An arginine on a loop of the target, a deazaflavin-dependent nitroreductase family protein from Actinomycetes, did double duty in the starting complex: it paired its charge with an aspartate of the binder and lay against one of its tyrosines. The binder was a 119-residue nanobody. All structures and binding effects here were computed, and it would take experiments to confirm them.

The target sequence: MVTGKHIRTRNTVRTFNKRVLNPVMLRLAGRKHWYAAVLRHTGRHSGNPYATPVVAERTENGFIIPLPYGTKVDWLQNMLAAGHATIETKGESHEVVDPTIIDADTALPRISRKRGRALRLFGIRRYVQVRDRVTQP

The starting nanobody: QGQLVESGGGLVQPGGSLRLSCADAGSISSADYMAWYRQAPGKERELVARINSLGYTYYADFVKGRFTISRDNAKSTLYLQMNSLKPEDTAMYYCARVGYYRGRYNYYWGQGTRVTVSA

Folding the sequences together gives this model.
Amino acid sequence: MVTGKHIRTRNTVRTFNKRVLNPVMLRLAGRKHWYAAVLRHTGRHSGNPYATPVVAERTENGFIIPLPYGTKVDWLQNMLAAGHATIETKGESHEVVDPTIIDADTALPRISRKRGRALRLFGIRRYVQVRDRVTQP
Amino acid sequence: QGQLVESGGGLVQPGGSLRLSCADAGSISSADYMAWYRQAPGKERELVARINSLGYTYYADFVKGRFTISRDNAKSTLYLQMNSLKPEDTAMYYCARVGYYRGRYNYYWGQGTRVTVSA
Repeated sequence: MVTGKHIRTRNTVRTFNKRVLNPVMLRLAGRKHWYAAVLRHTGRHSGNPYATPVVAERTENGFIIPLPYGTKVDWLQNMLAAGHATIETKGESHEVVDPTIIDADTALPRISRKRGRALRLFGIRRYVQVRDRVTQP
Repeated sequence: QGQLVESGGGLVQPGGSLRLSCADAGSISSADYMAWYRQAPGKERELVARINSLGYTYYADFVKGRFTISRDNAKSTLYLQMNSLKPEDTAMYYCARVGYYRGRYNYYWGQGTRVTVSA
């Protein structure tokens, strides 16, 4: 039996405290003509507000956000614990609820075919789905 | 504004069970969700479980299938069934009602009920 062990020492460099990765990028994310969205979320231990640039793909009733760095990143854990967040994209703010981790086979049919094929090509296996909050009078 | 009152805590042996109750969950149908949080001595408060107005649930990873959140709308009561309890579960347990109001999520907390798991 041959063990084809590949040691990749640099494949995951994300840290848990990357609340602001690039101040200039964060200032631009979420604007009307900018390509990235901003996820605003509440620290699950601190209660403090945080903002994180993300890819947010619009769906019929919400958004799908790819998880290229896995499920243990702080922004996702904060959103999962809170059950809600705000997504700012294309100059608009969206209140979202009920985050659910889903696989690519569930996520990709719910976004555009062009974007879904690109995400599949990049091998992103996990996604988080969120729903638009329904306004109650 | 109704007050949340937790009950059902106590001293229990490892492996034992407790059922926590939170009265005044009659507002649960109008709240975005209800939740159980816990706080062990010297630690920060952390989510245990939440249930939204449609009945969808979420559990923290440490629960690992041992706890079940539920509600009884007729009795306006939120429950946490806690099985296979471990010493690590020793904490003050709080009920929370979470509602969206004036563009913000507002958390309303009960007084808590103490759970102690020891041999």

Numbering runs sequentially along each chain, not by an antibody scheme. That arginine was Arg133, and its partners were the binder's Asp32 and Tyr100. All three of the nanobody's binding loops, CDR1 to CDR3, touched the target, as did part of its framework. A script made each trial's edits on the best design so far, here called the working design.

The first trial was Arg102Gly/Tyr105Ser in CDR3. Arg102 had no lasting contact, while Tyr105 rested on the target's His84. The pair likely made the nanobody a far looser binder than the start. No reliable binding arrangement emerged. Losing the aromatic ring or making the loop more flexible with glycine could each have contributed.

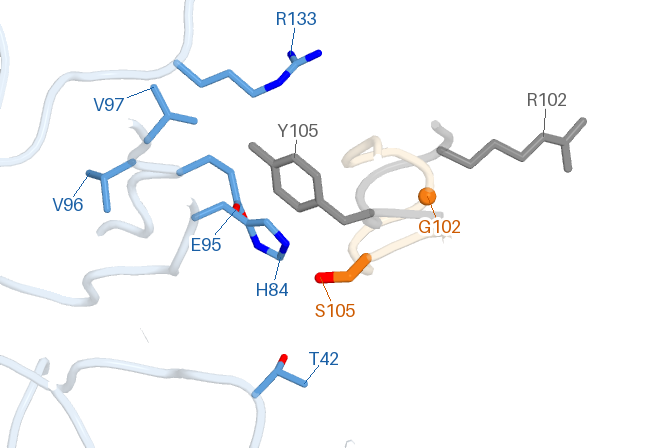
Arg102Gly/Tyr105Ser laid onto the earlier pose, with old side chains gray, new ones orange and target residues, including His84, Glu95 and Arg133, blue. Each close-up shows one of several predicted models, with close polar atoms joined by dashes; the text counts only contacts that most of the models share.

Asn52Asp changed a CDR2 residue that hydrogen-bonded to the target's Asp98. This edit was predicted to weaken the interaction greatly, and the variant could not be placed with confidence. Swapping an amide for a carboxylate removes a hydrogen-bond donor, and here it probably also set two negative charges face to face.

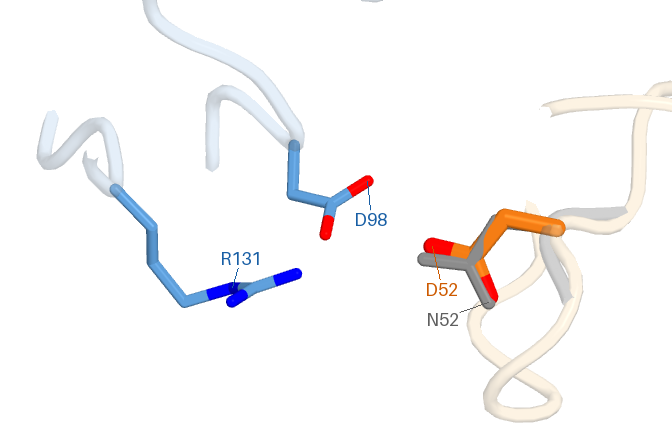
Asn52Asp laid onto the earlier pose, beside target Asp98 and Arg131.

Leu54Trp/Tyr105Trp replaced a CDR2 leucine that grazed the target's Arg131 and the tyrosine resting on its His84. Predicted binding afterward: much improved. This became the working design.

Trp105 hydrogen-bonded to the target's His84 and Glu95 and packed against its His84, Val97 and Arg133, whereas Trp54 only brushed target Arg131 and Pro137. The binder's Tyr33 also traded a hydrogen bond to the target backbone at Ala82 for bonds at Gly83 and Asp98. Tryptophan's broad ring system seemed well suited to spanning the strand residues and the neighboring arginine, making position 105 the likelier source of the gain, though neither edit was tried alone.

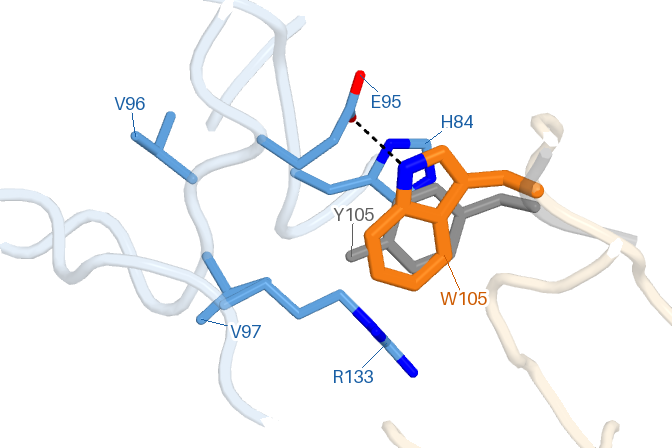
Tyr105Trp among target His84, Glu95, Val97 and Arg133.

Asn52Ser/Trp105Leu altered both the partner of target Asp98 and the new tryptophan on the patch around target His84. Compared with the working design, it showed a large loss of predicted affinity. The modelled placement was uncertain, but serine may have been too short for the hydrogen bond, and leucine offered neither a flat ring nor a donor.

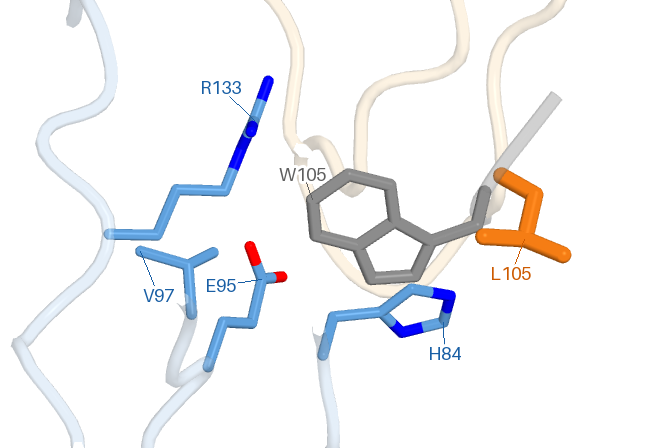
Trp105Leu with target His84, Glu95, Val97 and Arg133.

Tyr100Ile/Trp105Ala came next. Tyr100 had packed against the target's Glu95 and Arg133, both also touched by Trp105, and its backbone had hydrogen-bonded to that arginine. The edits likely made a far looser binder.

Ile100 kept the backbone bond and lay against target His84 and Arg133, but Ala105 scarcely reached His84. The nanobody shifted: its Arg102 backbone gained a bond to target Glu95, while its Leu47 left target Ala81 and its Tyr107 lost a bond to His84. The smaller side chains apparently could not fill in for the rings.

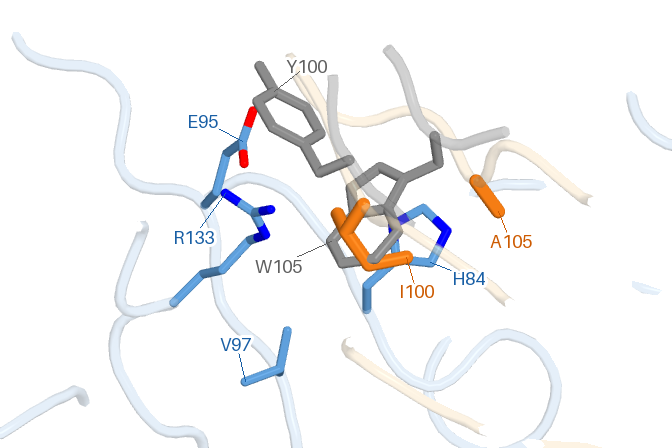
Tyr100Ile/Trp105Ala with target His84, Glu95, Val97 and Arg133.

Trp105Ala was then tried alone, putting a methyl group where the ring had met the target's His84, Glu95, Val97 and Arg133. It sharply weakened the computed interaction and left no dependable pose. With nothing else changed, this was direct evidence that the modelled interface relied on the tryptophan side chain.

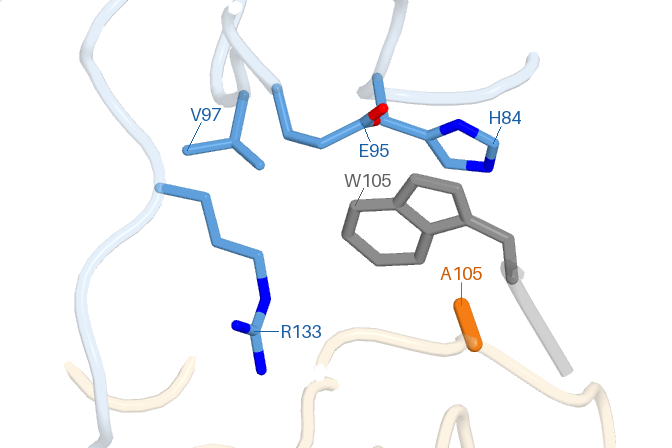
Trp105Ala laid onto the earlier pose, with target His84, Glu95, Val97 and Arg133.

Trp105Arg offered the same patch a long, positively charged side chain. Predicted binding after the swap: greatly reduced, with no clear placement. Arginine might in principle have paired with the target's Glu95, but it would also have sat near the target's Arg133, and it probably could not reproduce tryptophan's broad packing.

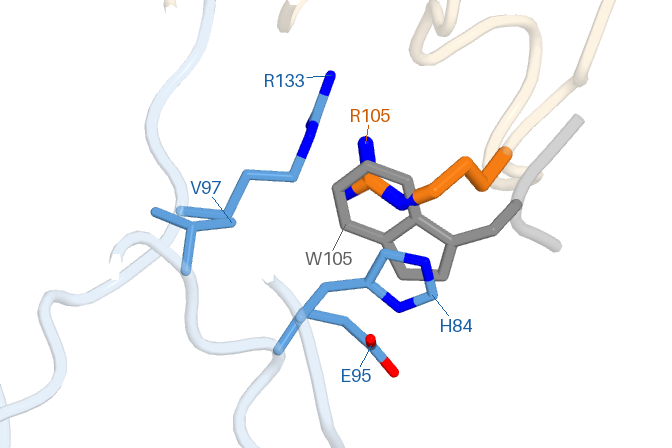
Trp105Arg laid onto the earlier pose, with target His84, Glu95, Val97 and Arg133.

Trp54Ser/Trp105Ala exchanged both added tryptophans, one skimming target Arg131 and Pro137, the other covering the His84 patch. Against the working design, predicted affinity fell steeply, and the complex was too uncertain to interpret. Since Trp105Ala alone had already caused a large drop, this said little about position 54.

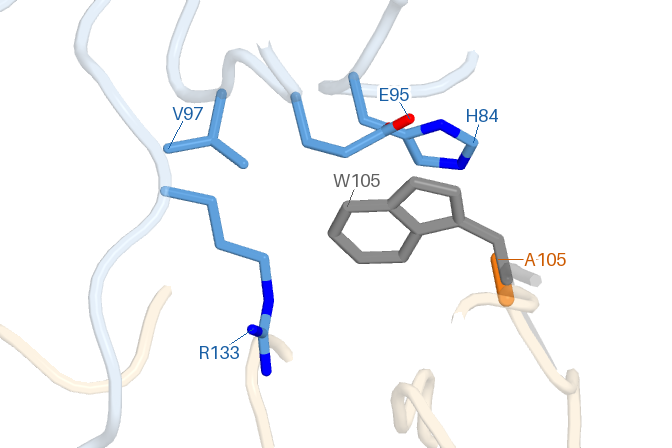
Trp105Ala laid onto the earlier pose, near target His84, Glu95, Val97 and Arg133.

Arg50Ser/Trp105Leu combined an edit over that patch with one in CDR2, where Arg50 hydrogen-bonded to the backbone of target Leu80 and lay against target Gly83. The result was likely a much looser binder, without a trustworthy pose. Serine presumably lacked the reach for that backbone, but its effect could not be separated from the loss of the tryptophan.

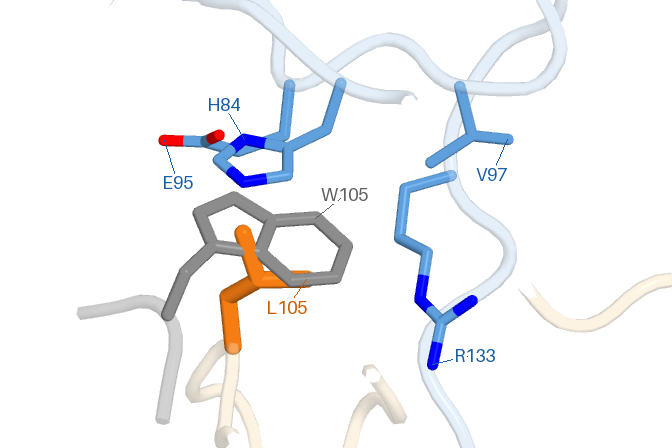
Trp105Leu beside target His84, Glu95, Val97 and Arg133.

Tyr33Leu/Tyr100Thr changed two tyrosines. Tyr33, in CDR1, sat on target Gly83 and hydrogen-bonded to its backbone and to both the backbone and side chain of target Asp98; Tyr100 leaned on target Glu95 and Arg133. The pair was predicted to weaken the interaction severely. No convincing arrangement was found, suggesting that Trp105 could not hold the interface when both these rings were gone.

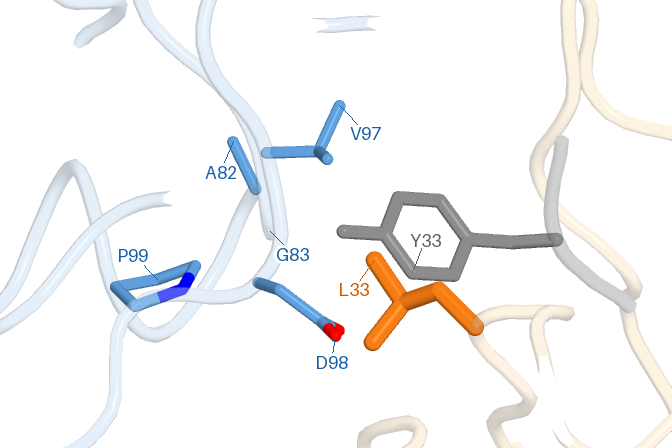
Tyr33Leu with target Ala82, Gly83 and Asp98.

Ser29Leu/Asp32Gly lay within CDR1, where Ser29 had no steady partner and Asp32 formed the salt bridge to target Arg133. Computed binding afterward: reduced. Neither new residue made a lasting contact. The binder's Ala31 now packed against Arg133, and its Tyr33 gave up its bonds to target Gly83 and Asp98 and returned to Ala82. The missing salt bridge was the most plausible cause, though it was not isolated.

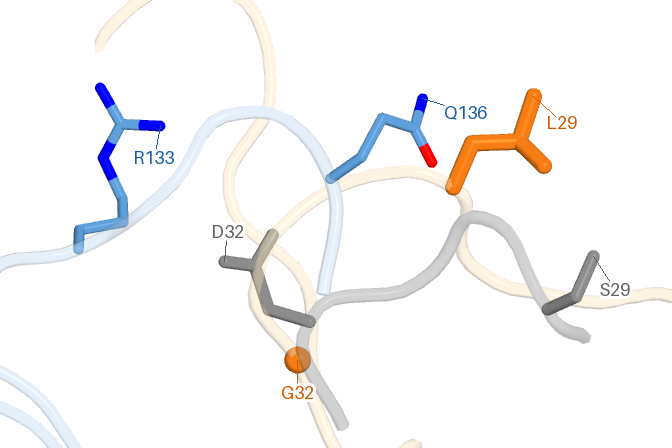
Ser29Leu/Asp32Gly with target Arg133 and Gln136.

Tyr100Glu/Trp105Met replaced the two CDR3 rings that shared the target's Glu95 and Arg133. Relative to the working design, the variant showed a large loss of modelled affinity, and its position was unresolved. Flexible methionine was probably a poor stand-in for a rigid ring, and glutamate may have been repelled by Glu95.

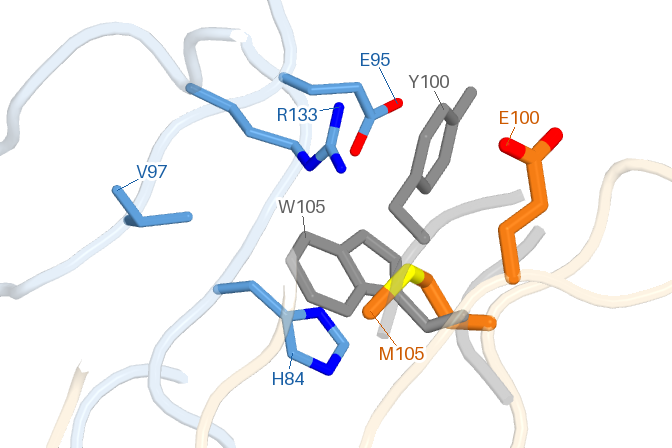
Tyr100Glu/Trp105Met laid onto the earlier pose, with target His84, Glu95, Val97 and Arg133.

Asn52Tyr/Trp105Gln put a ring in place of the amide bonded to target Asp98, and an amide in place of the ring on target His84. This likely made a far looser binder, and no firm pose emerged. Glutamine can donate hydrogen bonds but probably covered too little surface, while tyrosine may have crowded Asp98.

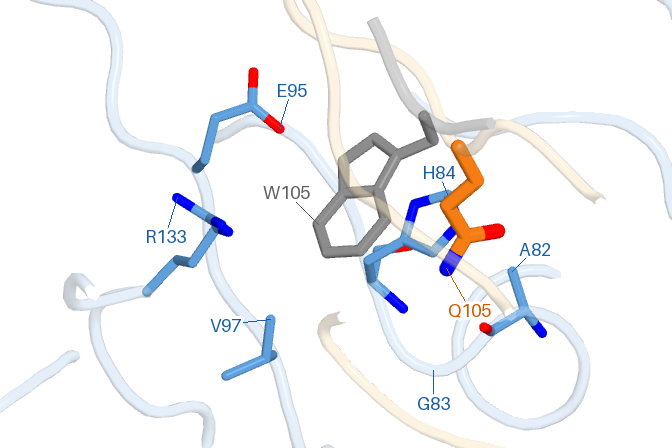
Trp105Gln laid onto the earlier pose, with target residues including His84, Glu95 and Arg133.

Asn52Tyr/Trp105Asn revisited the same two contacts with a shorter amide at 105. It weakened the predicted interaction. The nanobody adopted a different pose, with Tyr52 against target Val38 and Asn105 hydrogen-bonded to target Arg40, Glu88 and Ser93. The milder drop than in the previous trial therefore did not mean asparagine suited the original patch, since its contacts lay elsewhere.

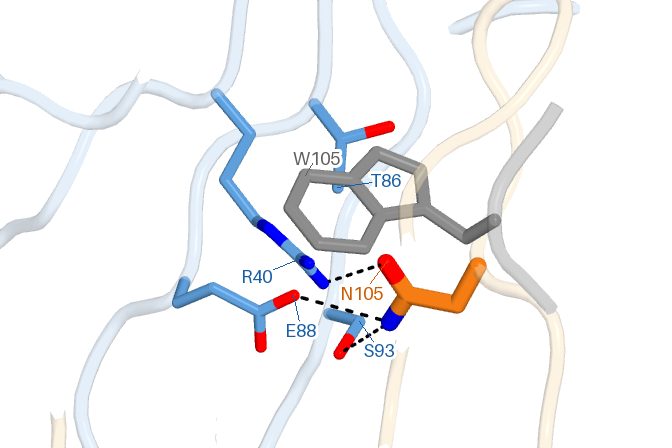
Trp105Asn with the old binder laid onto the new pose, near target Arg40, Glu88 and Ser93.

Ser53Asp changed a CDR2 residue with no regular target contact. Predicted binding after the edit: reduced. Aspartate found no partner either, so the contacts did not explain the loss.

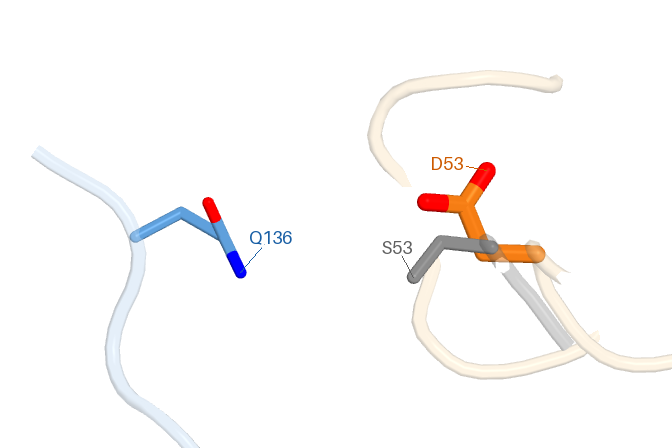
Ser53Asp with target Gln136.

Tyr100Asp changed only the tyrosine lying against target Glu95 and Arg133. Compared with the working design, it showed a large loss of computed affinity and could not be reliably positioned. A short acid probably sacrificed packing while bringing like charge toward Glu95, and having an arginine nearby apparently did not compensate.

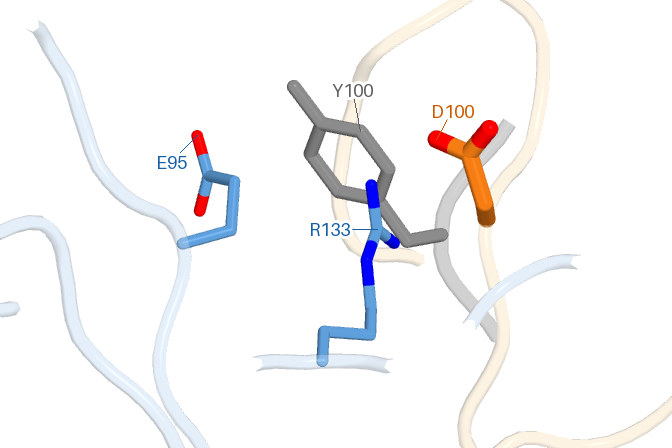
Tyr100Asp with target Glu95 and Arg133.

Tyr33Phe/Tyr56Glu took the hydroxyl off the tyrosine bonded to target Gly83 and Asp98, and replaced a CDR2 tyrosine that had no steady contact. The binder was likely neither tighter nor looser, and the working design stayed as it was.

In a shifted pose, Phe33 lost the hydrogen bonds but packed against target Gly83 and His84. Glu56 formed a salt bridge with target Arg131 while sitting near the like charge of target Asp98. Either the ring was what mattered most at 33, or gains and losses from the two edits cancelled.

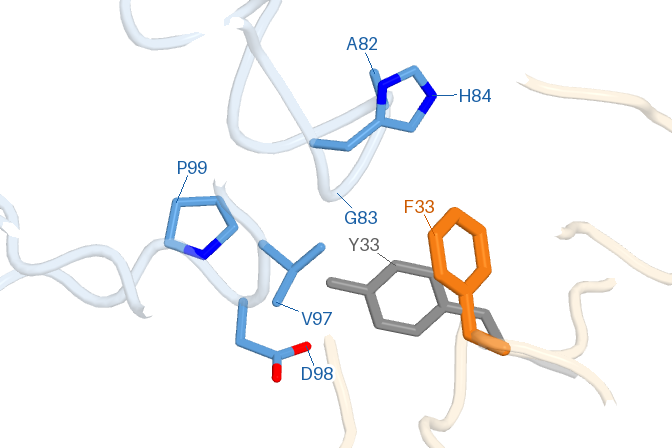
Tyr33Phe with target Gly83, His84 and Asp98.

Tyr56Thr put a small polar residue in place of that same unengaged tyrosine. The edit was predicted to strengthen the interaction, and it was carried forward. Thr56 made no lasting target contact either, so the contacts left the gain unexplained; an indirect effect on the shape of CDR2 was one possibility.

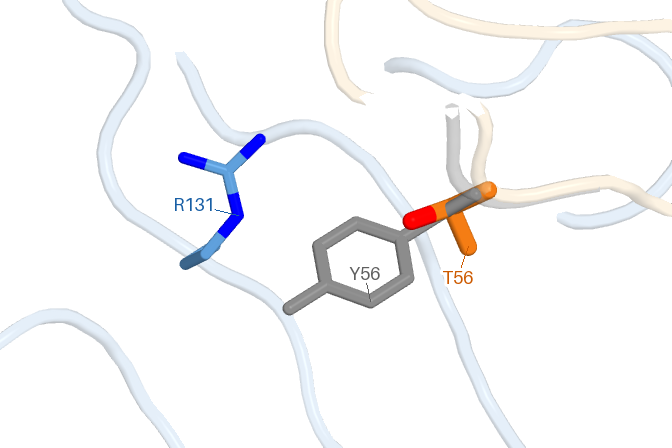
Tyr56Thr with target Arg131.

The best design overall was thus Leu54Trp/Tyr56Thr/Tyr105Trp. It was predicted to bind far better than the start, with moderate confidence in its modelled interface.

The final sequence: QGQLVESGGGLVQPGGSLRLSCADAGSISSADYMAWYRQAPGKERELVARINSWGTTYYADFVKGRFTISRDNAKSTLYLQMNSLKPEDTAMYYCARVGYYRGRWNYYWGQGTRVTVSA

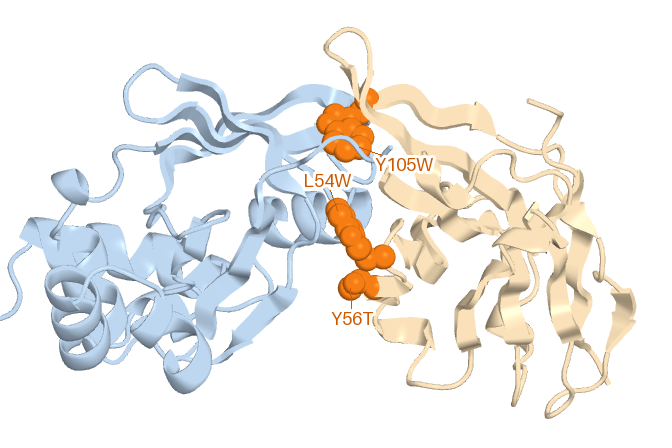
The whole final complex, with the target pale blue, the binder pale orange and the side chains of Leu54Trp/Tyr56Thr/Tyr105Trp as orange spheres.

For this target, the predictions favored broad aromatic side chains in CDR3 above all: tryptophan at binder position 105, to cover the target's His84, Glu95, Val97 and Arg133, and tyrosine at 100, to pack against Glu95 and Arg133. Around these they favored an acid at 32 for target Arg133, an aromatic ring at 33 over target Gly83, and a neutral hydrogen-bonding amide at 52 facing target Asp98. Threonine was preferred to tyrosine at 56, while the value of tryptophan at 54 remained unsettled.

The best model also kept the binder's Arg50 and Tyr58 at target Leu80, and its Tyr107 at target His84. Framework residues Glu44, Leu47 and Asp61 met the target's His45, Ala81 and Lys72, respectively. None of these supporting residues was tested alone.

The predictions disfavored every variant that gave up Trp105 or Tyr100, as well as aspartate at 52 or 53. Adding charge over the patch shared by the target's Glu95 and Arg133 fared poorly with either sign, and the designs expected to bind best covered it with rings.